Designing a minibinder against an E. coli PapB/FocB regulator

A tyrosine, the middle of three in a row near the C-terminus, marks the binding site on this PapB/FocB family fimbrial expression transcriptional regulator from Escherichia coli. Our starting point is an 88-residue helical minibinder.

Target sequence: MRQFLFMANDSDRYINAGCMTDVHFEGLVLISSIHSKKTINALREYLVNGISRKDACKKHNVSQGYFSVCLKKVREANNCASKLAAYYYR

Starting binder: SKLRRALRRVFKSAGGNLEAKAAALYMSVNAYDIIYKGLITQEEMLAEVDEYFAENPEFAKHIDKELFKELMRVLFEVVDKEKAAENQ

In silico complex, binder last:
């Protein structure tokens, strides 16, 4: 039995700096419908590359308030997707 | 990016089926981990995908198998680049 097809991964419930792979991040962005390139880049710096949210926002000229709104969308998408994926697990 | 495009194509094929998109995403996340750990070859992964789609027709209705296989090929490329960068 191959793990990638049959097991849910609950480790994703903790969304912190550097917590996810790029494939995970890209999928959540697509589900969340975040379209701003600079916001996506700031989120990637934080979630994938482990750069502080302050530095990520500064680097990409994104307000920390708007960053927080979009980060919440990513967290909500992750929580929802982890529950929905269970429909197809064996 | 190549990864983003491959994911977008898989997700577009699912239309509005959020359960199928979520499953495809988490299968890809798990696949990345297994590929990174060197636990599967590309040929073996593509065969496992064929088996899963055959055994799970409700999933196969909503996710295009050939697009998902292309996504798996892209994941191997991503891992190869990451490992090459780590060793240089």
């Amino acid at each position: 039995m191959r793990q990638f097809l049959f097991m849910a991964n609950d480790s994703d419930r903790y969304i912190n700096a550097g917590c996810m792979t790029d494939v995970h991040f890209e999928g959540l962005v697509l589900i969340s419908s975040i379209h701003s390139k600079k916001t996506i880049n700031a989120l990637r710096e934080y979630l994938v590359n482990g750069i502080s949210r302050k530095d990520a926002c500064k680097k990409h000229n994104v307000s920390q308030g708007y960053f927080s709104v979009c980060l919440k969308k990513v967290r909500e998408a992750n929580n929802c997707a982890s529950k929905l994926a269970a429909y197809y697990y064996r | 990016s190549k990864l983003r495009r491959a994911l977008r194509r898989v997700f577009k094929s699912a239309g509005g089926n959020l359960e199928a998109k979520a499953a495809a995403l988490y299968m890809s996340v798990n696949a990345y981990d297994i590929i990174y750990k060197g636990l599967i070859t590309q040929e073996e992964m593509l065969a496992e995908v064929d088996e899963y789609f055959a055994e799970n027709p409700e999933f196969a209705k909503h996710i295009d198998k050939e697009l998902f296989k292309e996504l798996m090929r892209v994941l191997f490329e991503v891992v190869d680049k990451e490992k090459a960068a780590e060793n240089q």

All structures and outcomes here come from a structure prediction model, not from measurement, and real binding may differ.

The binder's second helix reaches that tyrosine, target Tyr88, and lies across two target stretches, Val23 to Leu28 and Asn78 to Ala85. Its first helix covers target Asp22 to Ile31. Every change below is made in the binder, and each variant is compared with the parent sequence, the best design up to that point.

1. Ala23Glu alters a small helix 2 residue resting against target Tyr88. The modelled interface deteriorates, and the parent sequence stays. The binder can no longer be placed reliably, probably because a longer, charged side chain fits poorly beside the ring.

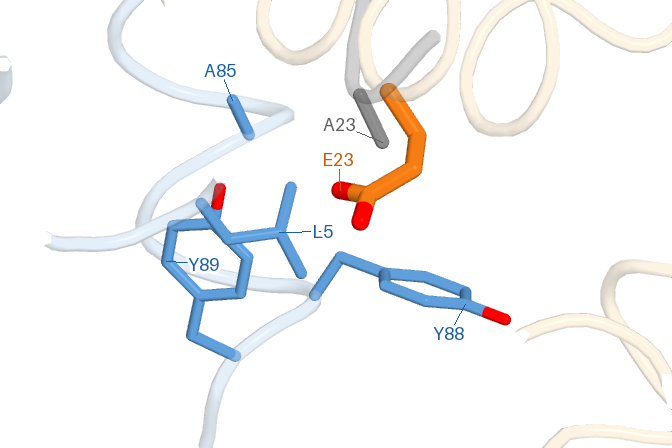
Ala23Glu near target Ala85, Tyr88 and Tyr89, with the old side chain gray, the new one orange and target residues blue. In every panel, a dashed line is a polar contact in that particular model; the description keeps to bonds found in a majority of the models.

2. In Tyr26Phe + Val29Phe + Leu75Ala, the original tyrosine hydrogen-bonds to target Asn78 and covers Ala81, Ser82 and Ala85; the valine touches target His24 and the leucine target Val23. The variant underperforms badly in silico and is dropped. No dependable binding mode emerges. Crowding at position 29 or a cavity at 75 could be responsible, but the changes are not separated.

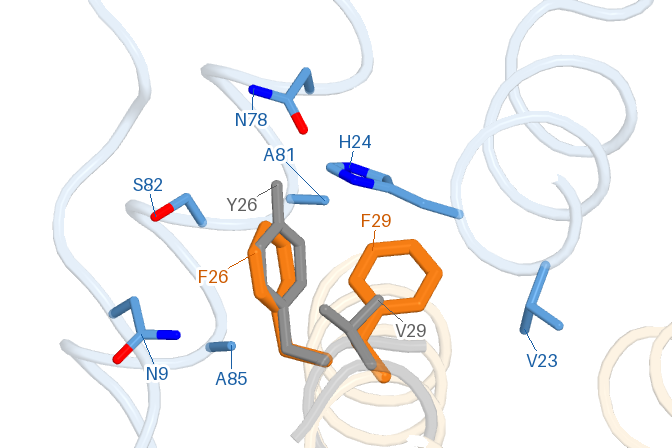
Tyr26Phe and Val29Phe with target His24, Asn78, Ala81 and Ala85.

3. Leu7Val + Glu19Asp + Ala31Leu shortens the residues touching target Glu26 (Leu7) and target Leu84, Tyr87 and Tyr88 (Glu19), and enlarges one with no lasting target contact. The modelled interface deteriorates sharply, so the parent sequence is kept. With the complex unresolved, contacts cannot identify the cause.

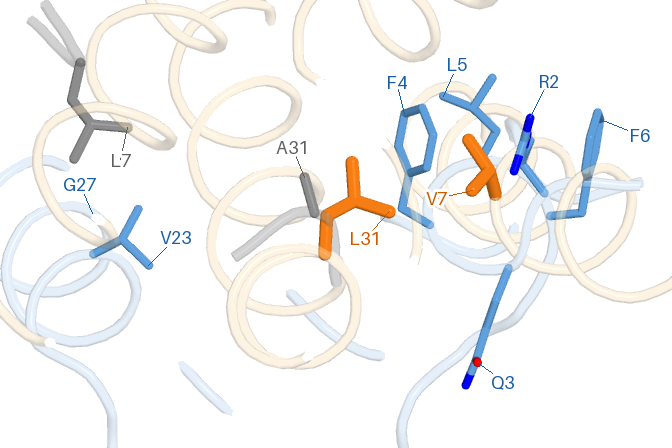
Leu7Val and Ala31Leu, overlaid on the parent's pose, near target Phe4, Phe6, Val23 and Gly27.

4. Tyr32Leu + Glu55Tyr + Phe59Leu replaces rings that touch target Thr21 and Val23 (Tyr32) and Tyr88 (Phe59), along with a glutamate that has no regular partner. Performance in silico is about level, and the parent sequence remains. Both leucines keep those contacts, while Tyr55 reaches target Met1, Phe4 and Met7. Gains there may offset losses elsewhere.

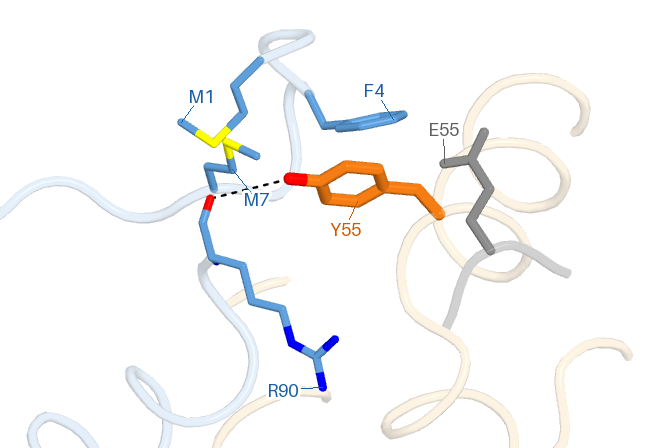
Glu55Tyr with target Met1, Phe4 and Met7.

5. Leu7Pro + Phe11Tyr changes helix 1, where Leu7 meets target Glu26 and Phe11 covers target Gly27, Leu30 and Ile31. It underperforms by a wide margin in silico and is discarded. The binder's position becomes uncertain. Proline disrupts helices and a hydroxyl is costly to bury in a nonpolar patch, so either could contribute.

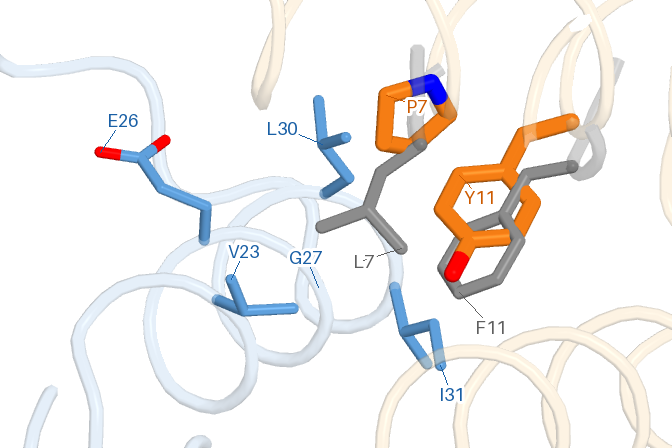
Leu7Pro and Phe11Tyr facing target Glu26, Gly27, Leu30 and Ile31.

6. Of the residues replaced in Ile34Met + Glu55Ala + Asn56Arg, only Ile34 consistently touches the target, at Phe4. The modelled interface improves, and this becomes the parent sequence. Met34 extends to target Leu5 as well, and Arg56 hydrogen-bonds from its loop to the backbone of target Tyr88. That bond is a plausible anchor, though its share of the gain is unknown.

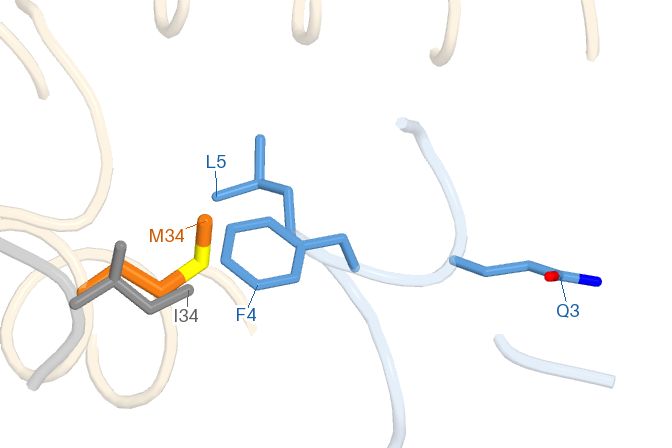
Ile34Met beside target Gln3, Phe4 and Leu5.

7. Asn30Glu + Ala55Lys + Val79Ile replaces an asparagine bonded to the backbone of target Met7 and two residues without stable target contacts. The modelled interface is essentially unchanged, and nothing is carried forward. Glu30 hydrogen-bonds to target Tyr89 instead, apparently an even trade.

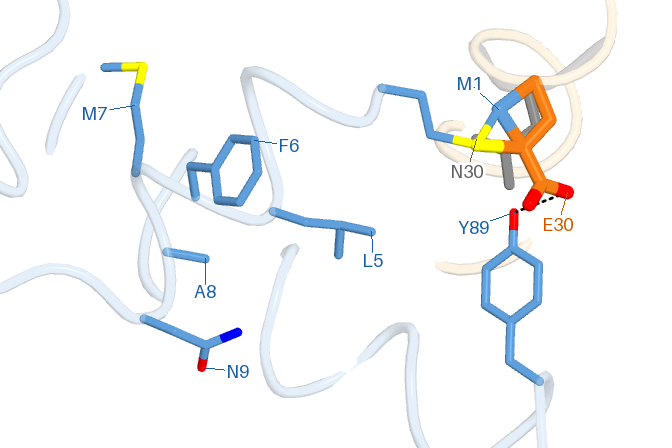
Asn30Glu with target Phe6, Met7 and Tyr89.

8. Next comes Ala23Val + Tyr26Ser + Ser28Ile. Ala23 touches target Tyr88, Ser28 grazes target Val23, and Tyr26 bonds to target His24 and Asn78 while covering Ala81, Ser82 and Ala85. The variant underperforms in silico and is set aside. Val23 of the binder contacts target Leu84 instead, and Ser26 only brushes the target. Losing the ring probably leaves the centre underfilled.

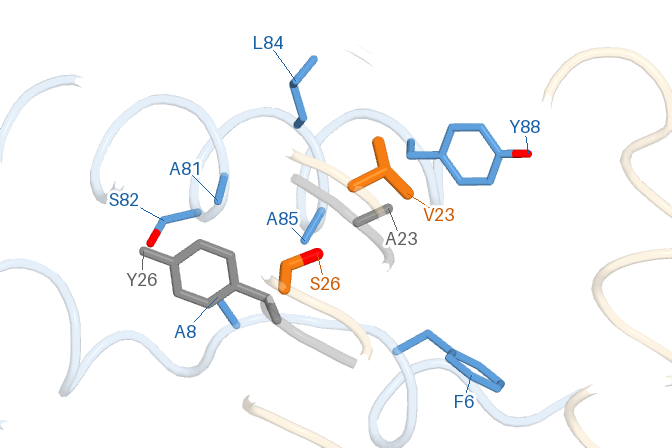
Tyr26Ser and Ala23Val near target Ala81, Leu84, Ala85 and Tyr88.

9. Leu18Tyr + Glu48Trp puts large rings where Leu18 touches target Leu84 and Glu48 touches target Met1 and Leu5. The result in silico is a near tie, leaving the parent sequence in place. Tyr18 adds target Ile31, Cys80 and Ala81, but Trp48 finds no lasting partner and binder Ala22 loses target Leu84.

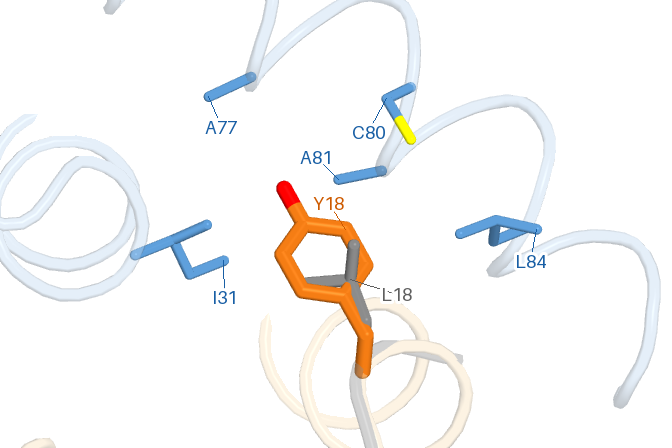
Leu18Tyr among target Ile31, Cys80, Ala81 and Leu84.

10. Tyr32Lys exchanges the ring lying against target Thr21 and Val23 for a flexible, positive side chain. It outperforms the parent sequence in silico and takes its place. Lys32 still touches target Val23 and forms a salt bridge with target Asp22. Charge pairing is the likely benefit, with the lysine's carbon chain preserving some nonpolar contact.

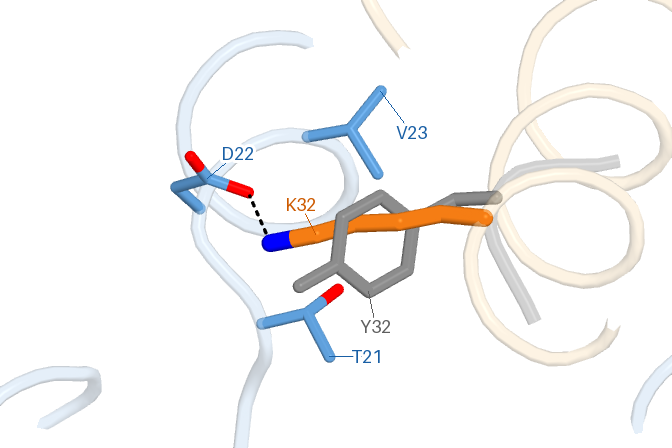
Tyr32Lys with target Thr21, Asp22 and Val23.

11. Arg4Lys + Ala22Arg + Phe59Tyr alters a salt bridge to target Glu26, an alanine tucked against target Ala81, Leu84 and Ala85, and a ring on target Tyr88. The modelled interface deteriorates severely, and the changes are abandoned. No convincing complex is predicted. Arginine in an alanine-sized space is the main suspect, though it is not tested alone.

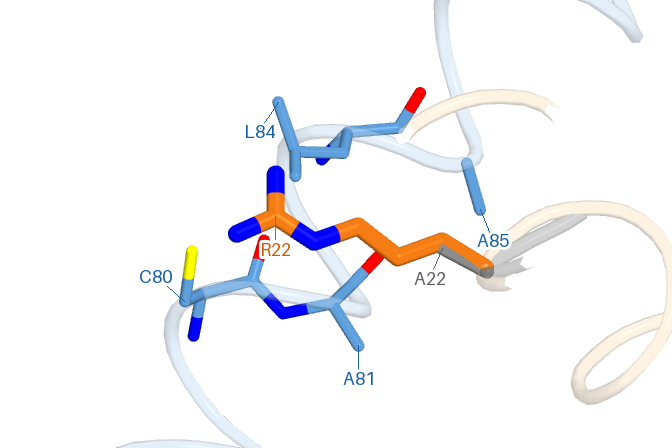
Ala22Arg, overlaid on the parent's pose, with target Cys80, Ala81, Leu84 and Ala85.

12. In Glu19Val + Tyr52Phe, the glutamate lies against target Leu84, Tyr87 and Tyr88, while the tyrosine touches target Phe6 and bonds to the Tyr88 backbone. The modelled interface improves, giving a new parent sequence. Val19 keeps the same neighbours, and Phe52 meets target Tyr89. Both changes remove polar groups from hydrophobic surroundings, which may outweigh the lost hydrogen bond.

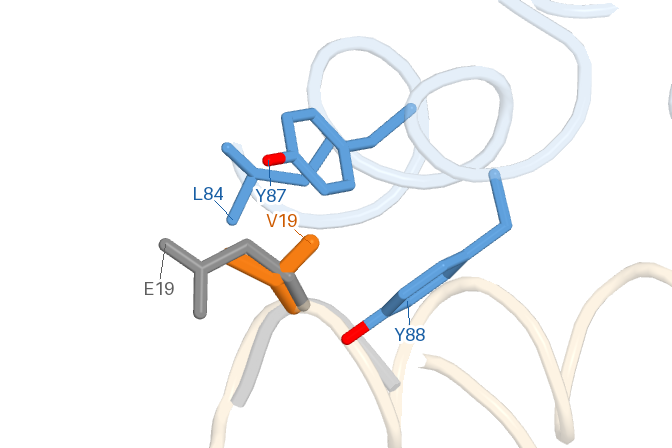
Glu19Val against target Leu84, Tyr87 and Tyr88.

13. Leu25Gln + Glu48Arg changes the leucine over target Gly27 and Leu28 and a glutamate now touching target Phe4. This pair underperforms in silico and is not kept. Gln25 bonds to the backbone of target His24 and reaches Ile31 but gives up Leu28, while Arg48 has no regular contact. An amide may be a poor substitute in this nonpolar spot.

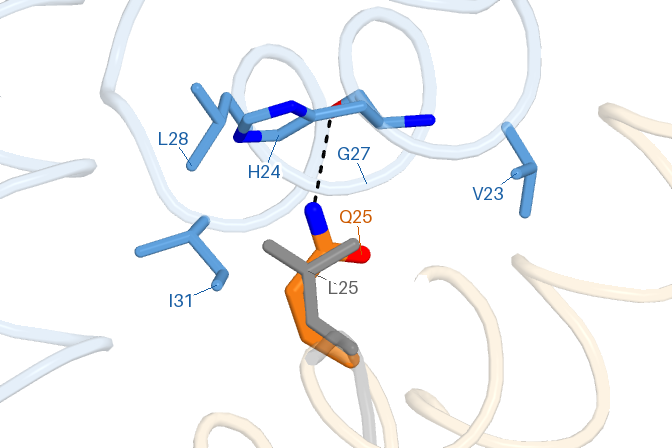
Leu25Gln with target His24, Gly27, Leu28 and Ile31.

14. Leu18Phe enlarges the residue between target Ile31 and Leu84. The modelled interface holds roughly steady, so the parent sequence keeps its leucine. The ring adds target Cys80 and Ala81, while binder Ala22 again loses target Leu84. As with tyrosine, extra bulk seems to redistribute contact without a net gain.

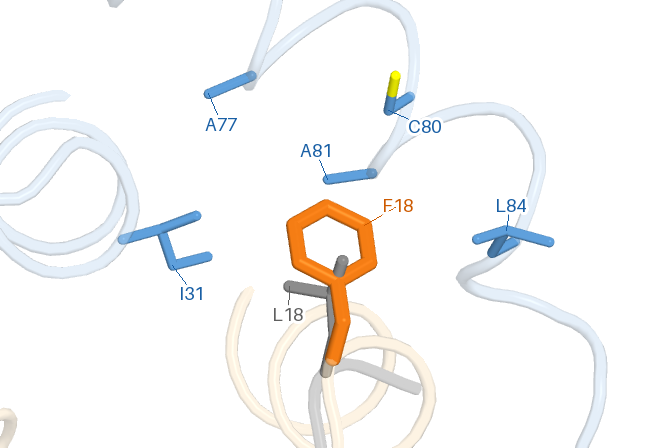
Leu18Phe among target Ile31, Cys80, Ala81 and Leu84.

15. Ala20Ile + Tyr26Ser + Met45Ile involves residues touching target Tyr88 (Ala20) and Phe4 (Met45), plus the central tyrosine bonded to target His24 and Asn78. The modelled interface deteriorates, and the parent sequence stands. Both isoleucines retain their partners, but Ser26 touches only target Tyr89, and binder Arg56 loses its backbone bond. The missing ring is again a likely cause.

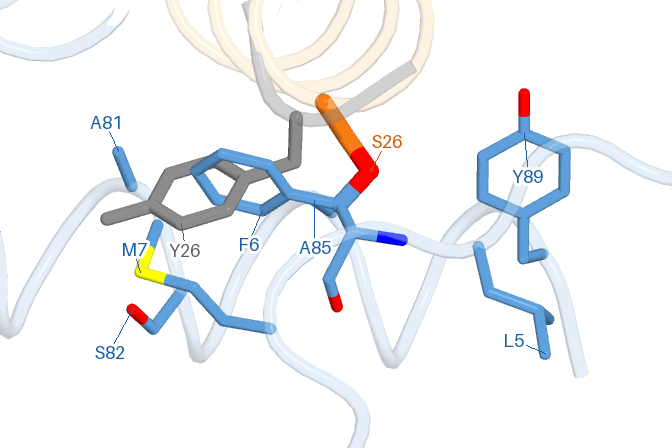
Tyr26Ser near target Ala81, Ser82, Ala85 and Tyr89.

16. Leu25Phe + Lys32His + Glu48Phe replaces the contacts to target Gly27 and Leu28 (Leu25), Asp22 and Val23 (Lys32), and Phe4 (Glu48). In silico it underperforms heavily and is rejected. Both phenylalanines touch more of the target, yet the Asp22 salt bridge disappears and binder Leu18 loses target Ile31 and Leu84. Phe25 may be wedging its neighbours away.

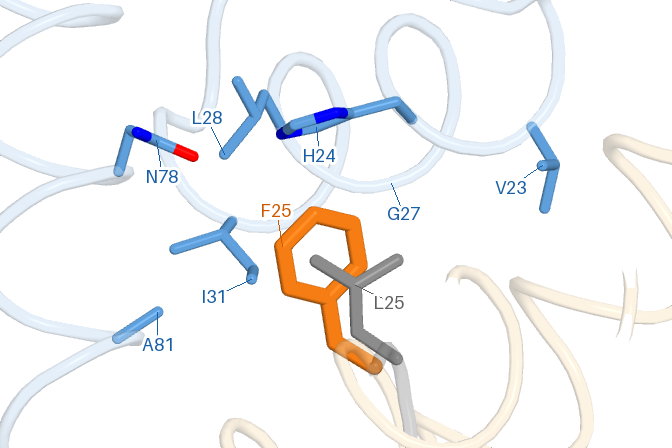
Leu25Phe with target His24, Gly27, Leu28, Ile31 and Ala81.

17. Ser13Thr + Tyr26Phe + Met34Glu changes a serine with no steady partner, the tyrosine bonded to target His24 and Asn78, and the methionine on target Phe4. The variant outperforms in silico and becomes the parent sequence. Phe26 covers target His24, Ala81, Ser82 and Ala85 without hydrogen bonds, and Glu34 still touches target Phe4. The contacts do not explain the gain, but they suggest that the hydroxyl is dispensable and that variant 2 suffered from its other changes.

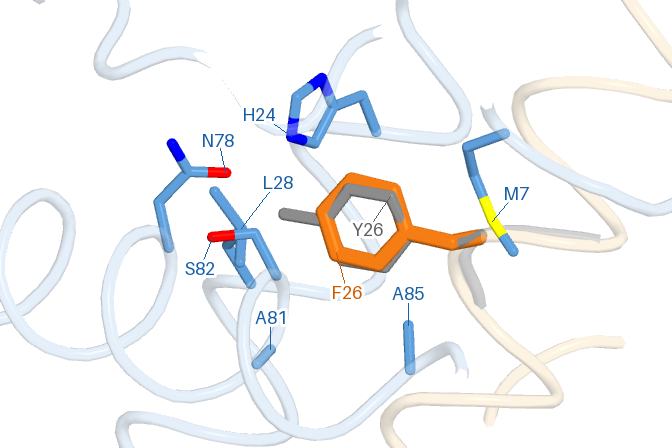
Tyr26Phe with target His24, Asn78, Ala81, Ser82 and Ala85.

18. Leu3Met + Phe11Leu + Phe59Asp alters contacts with target Asp22 and Val23 (Leu3), Gly27, Leu30 and Ile31 (Phe11), and Tyr88 (Phe59). The modelled interface deteriorates steeply, and the parent sequence is retained. The prediction cannot settle on an arrangement, perhaps because aromatic contacts vanish from separate parts of the site at once.

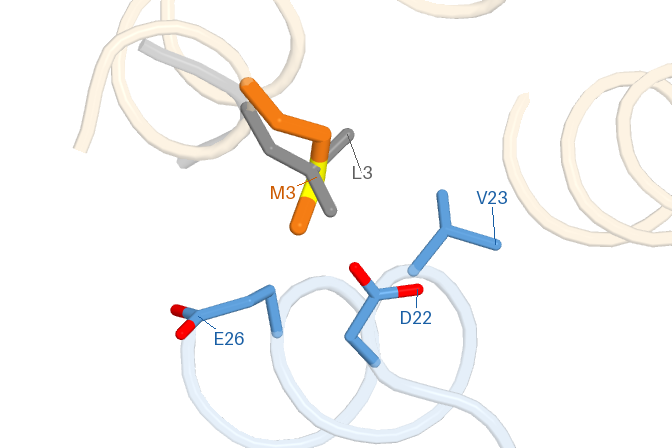
Leu3Met beside target Asp22, Val23 and Glu26.

19. Phe59Leu alone replaces the helix 4 ring against target Tyr88. It underperforms in silico, so phenylalanine stays. Leu59 still reaches the tyrosine, but binder Ala20 no longer does. The ring probably fills this corner better, a cost that accompanying changes may have masked in variant 4.

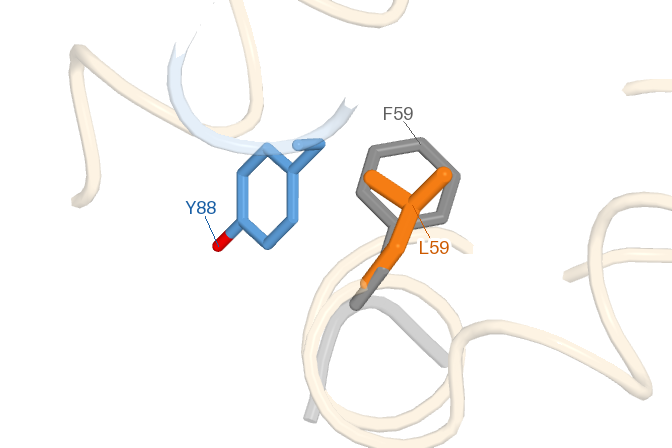
Phe59Leu next to target Tyr88.

The best design overall is variant 17, which far outperforms the starting binder in silico and has a confidently predicted interface. It carries Ser13Thr + Glu19Val + Tyr26Phe + Tyr32Lys + Ile34Glu + Tyr52Phe + Glu55Ala + Asn56Arg.

Final binder: SKLRRALRRVFKTAGGNLVAKAAALFMSVNAKDEIYKGLITQEEMLAEVDEFFAARPEFAKHIDKELFKELMRVLFEVVDKEKAAENQ

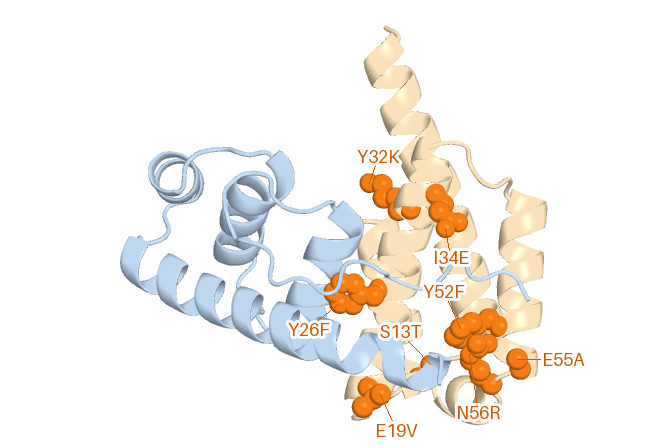
The final complex, with the target pale blue, the binder pale orange and side chains that differ from the start as orange spheres.

The predictions favor a largely nonpolar helix 2 at the centre of this site. Binder position 26 calls for a ring over target Ala81 and Ala85, flanked by small alanines at 22 and 23, with leucine at 25 over target Gly27 and Leu28. Around target Tyr88, the favored binder residues are Val19, Phe52, Phe59 and a backbone-bonding Arg56. Helix 1 keeps Leu3, Leu7 and Phe11 along target Val23 to Ile31. Positive residues suit the acidic edge, with binder Lys32 on target Asp22 and binder Arg4 on target Glu26.

Only the lysine at 32, the phenylalanine at 59 and the alanine at 23 are shown to be preferred by single changes; the rest is inferred from combinations and contacts. On that evidence, the predictions argue against charges at 22 or 23, serine at 26, proline in helix 1 and loss of the ring at 59. Larger rings at 18 bring no predicted advantage, even though they touch more of the target.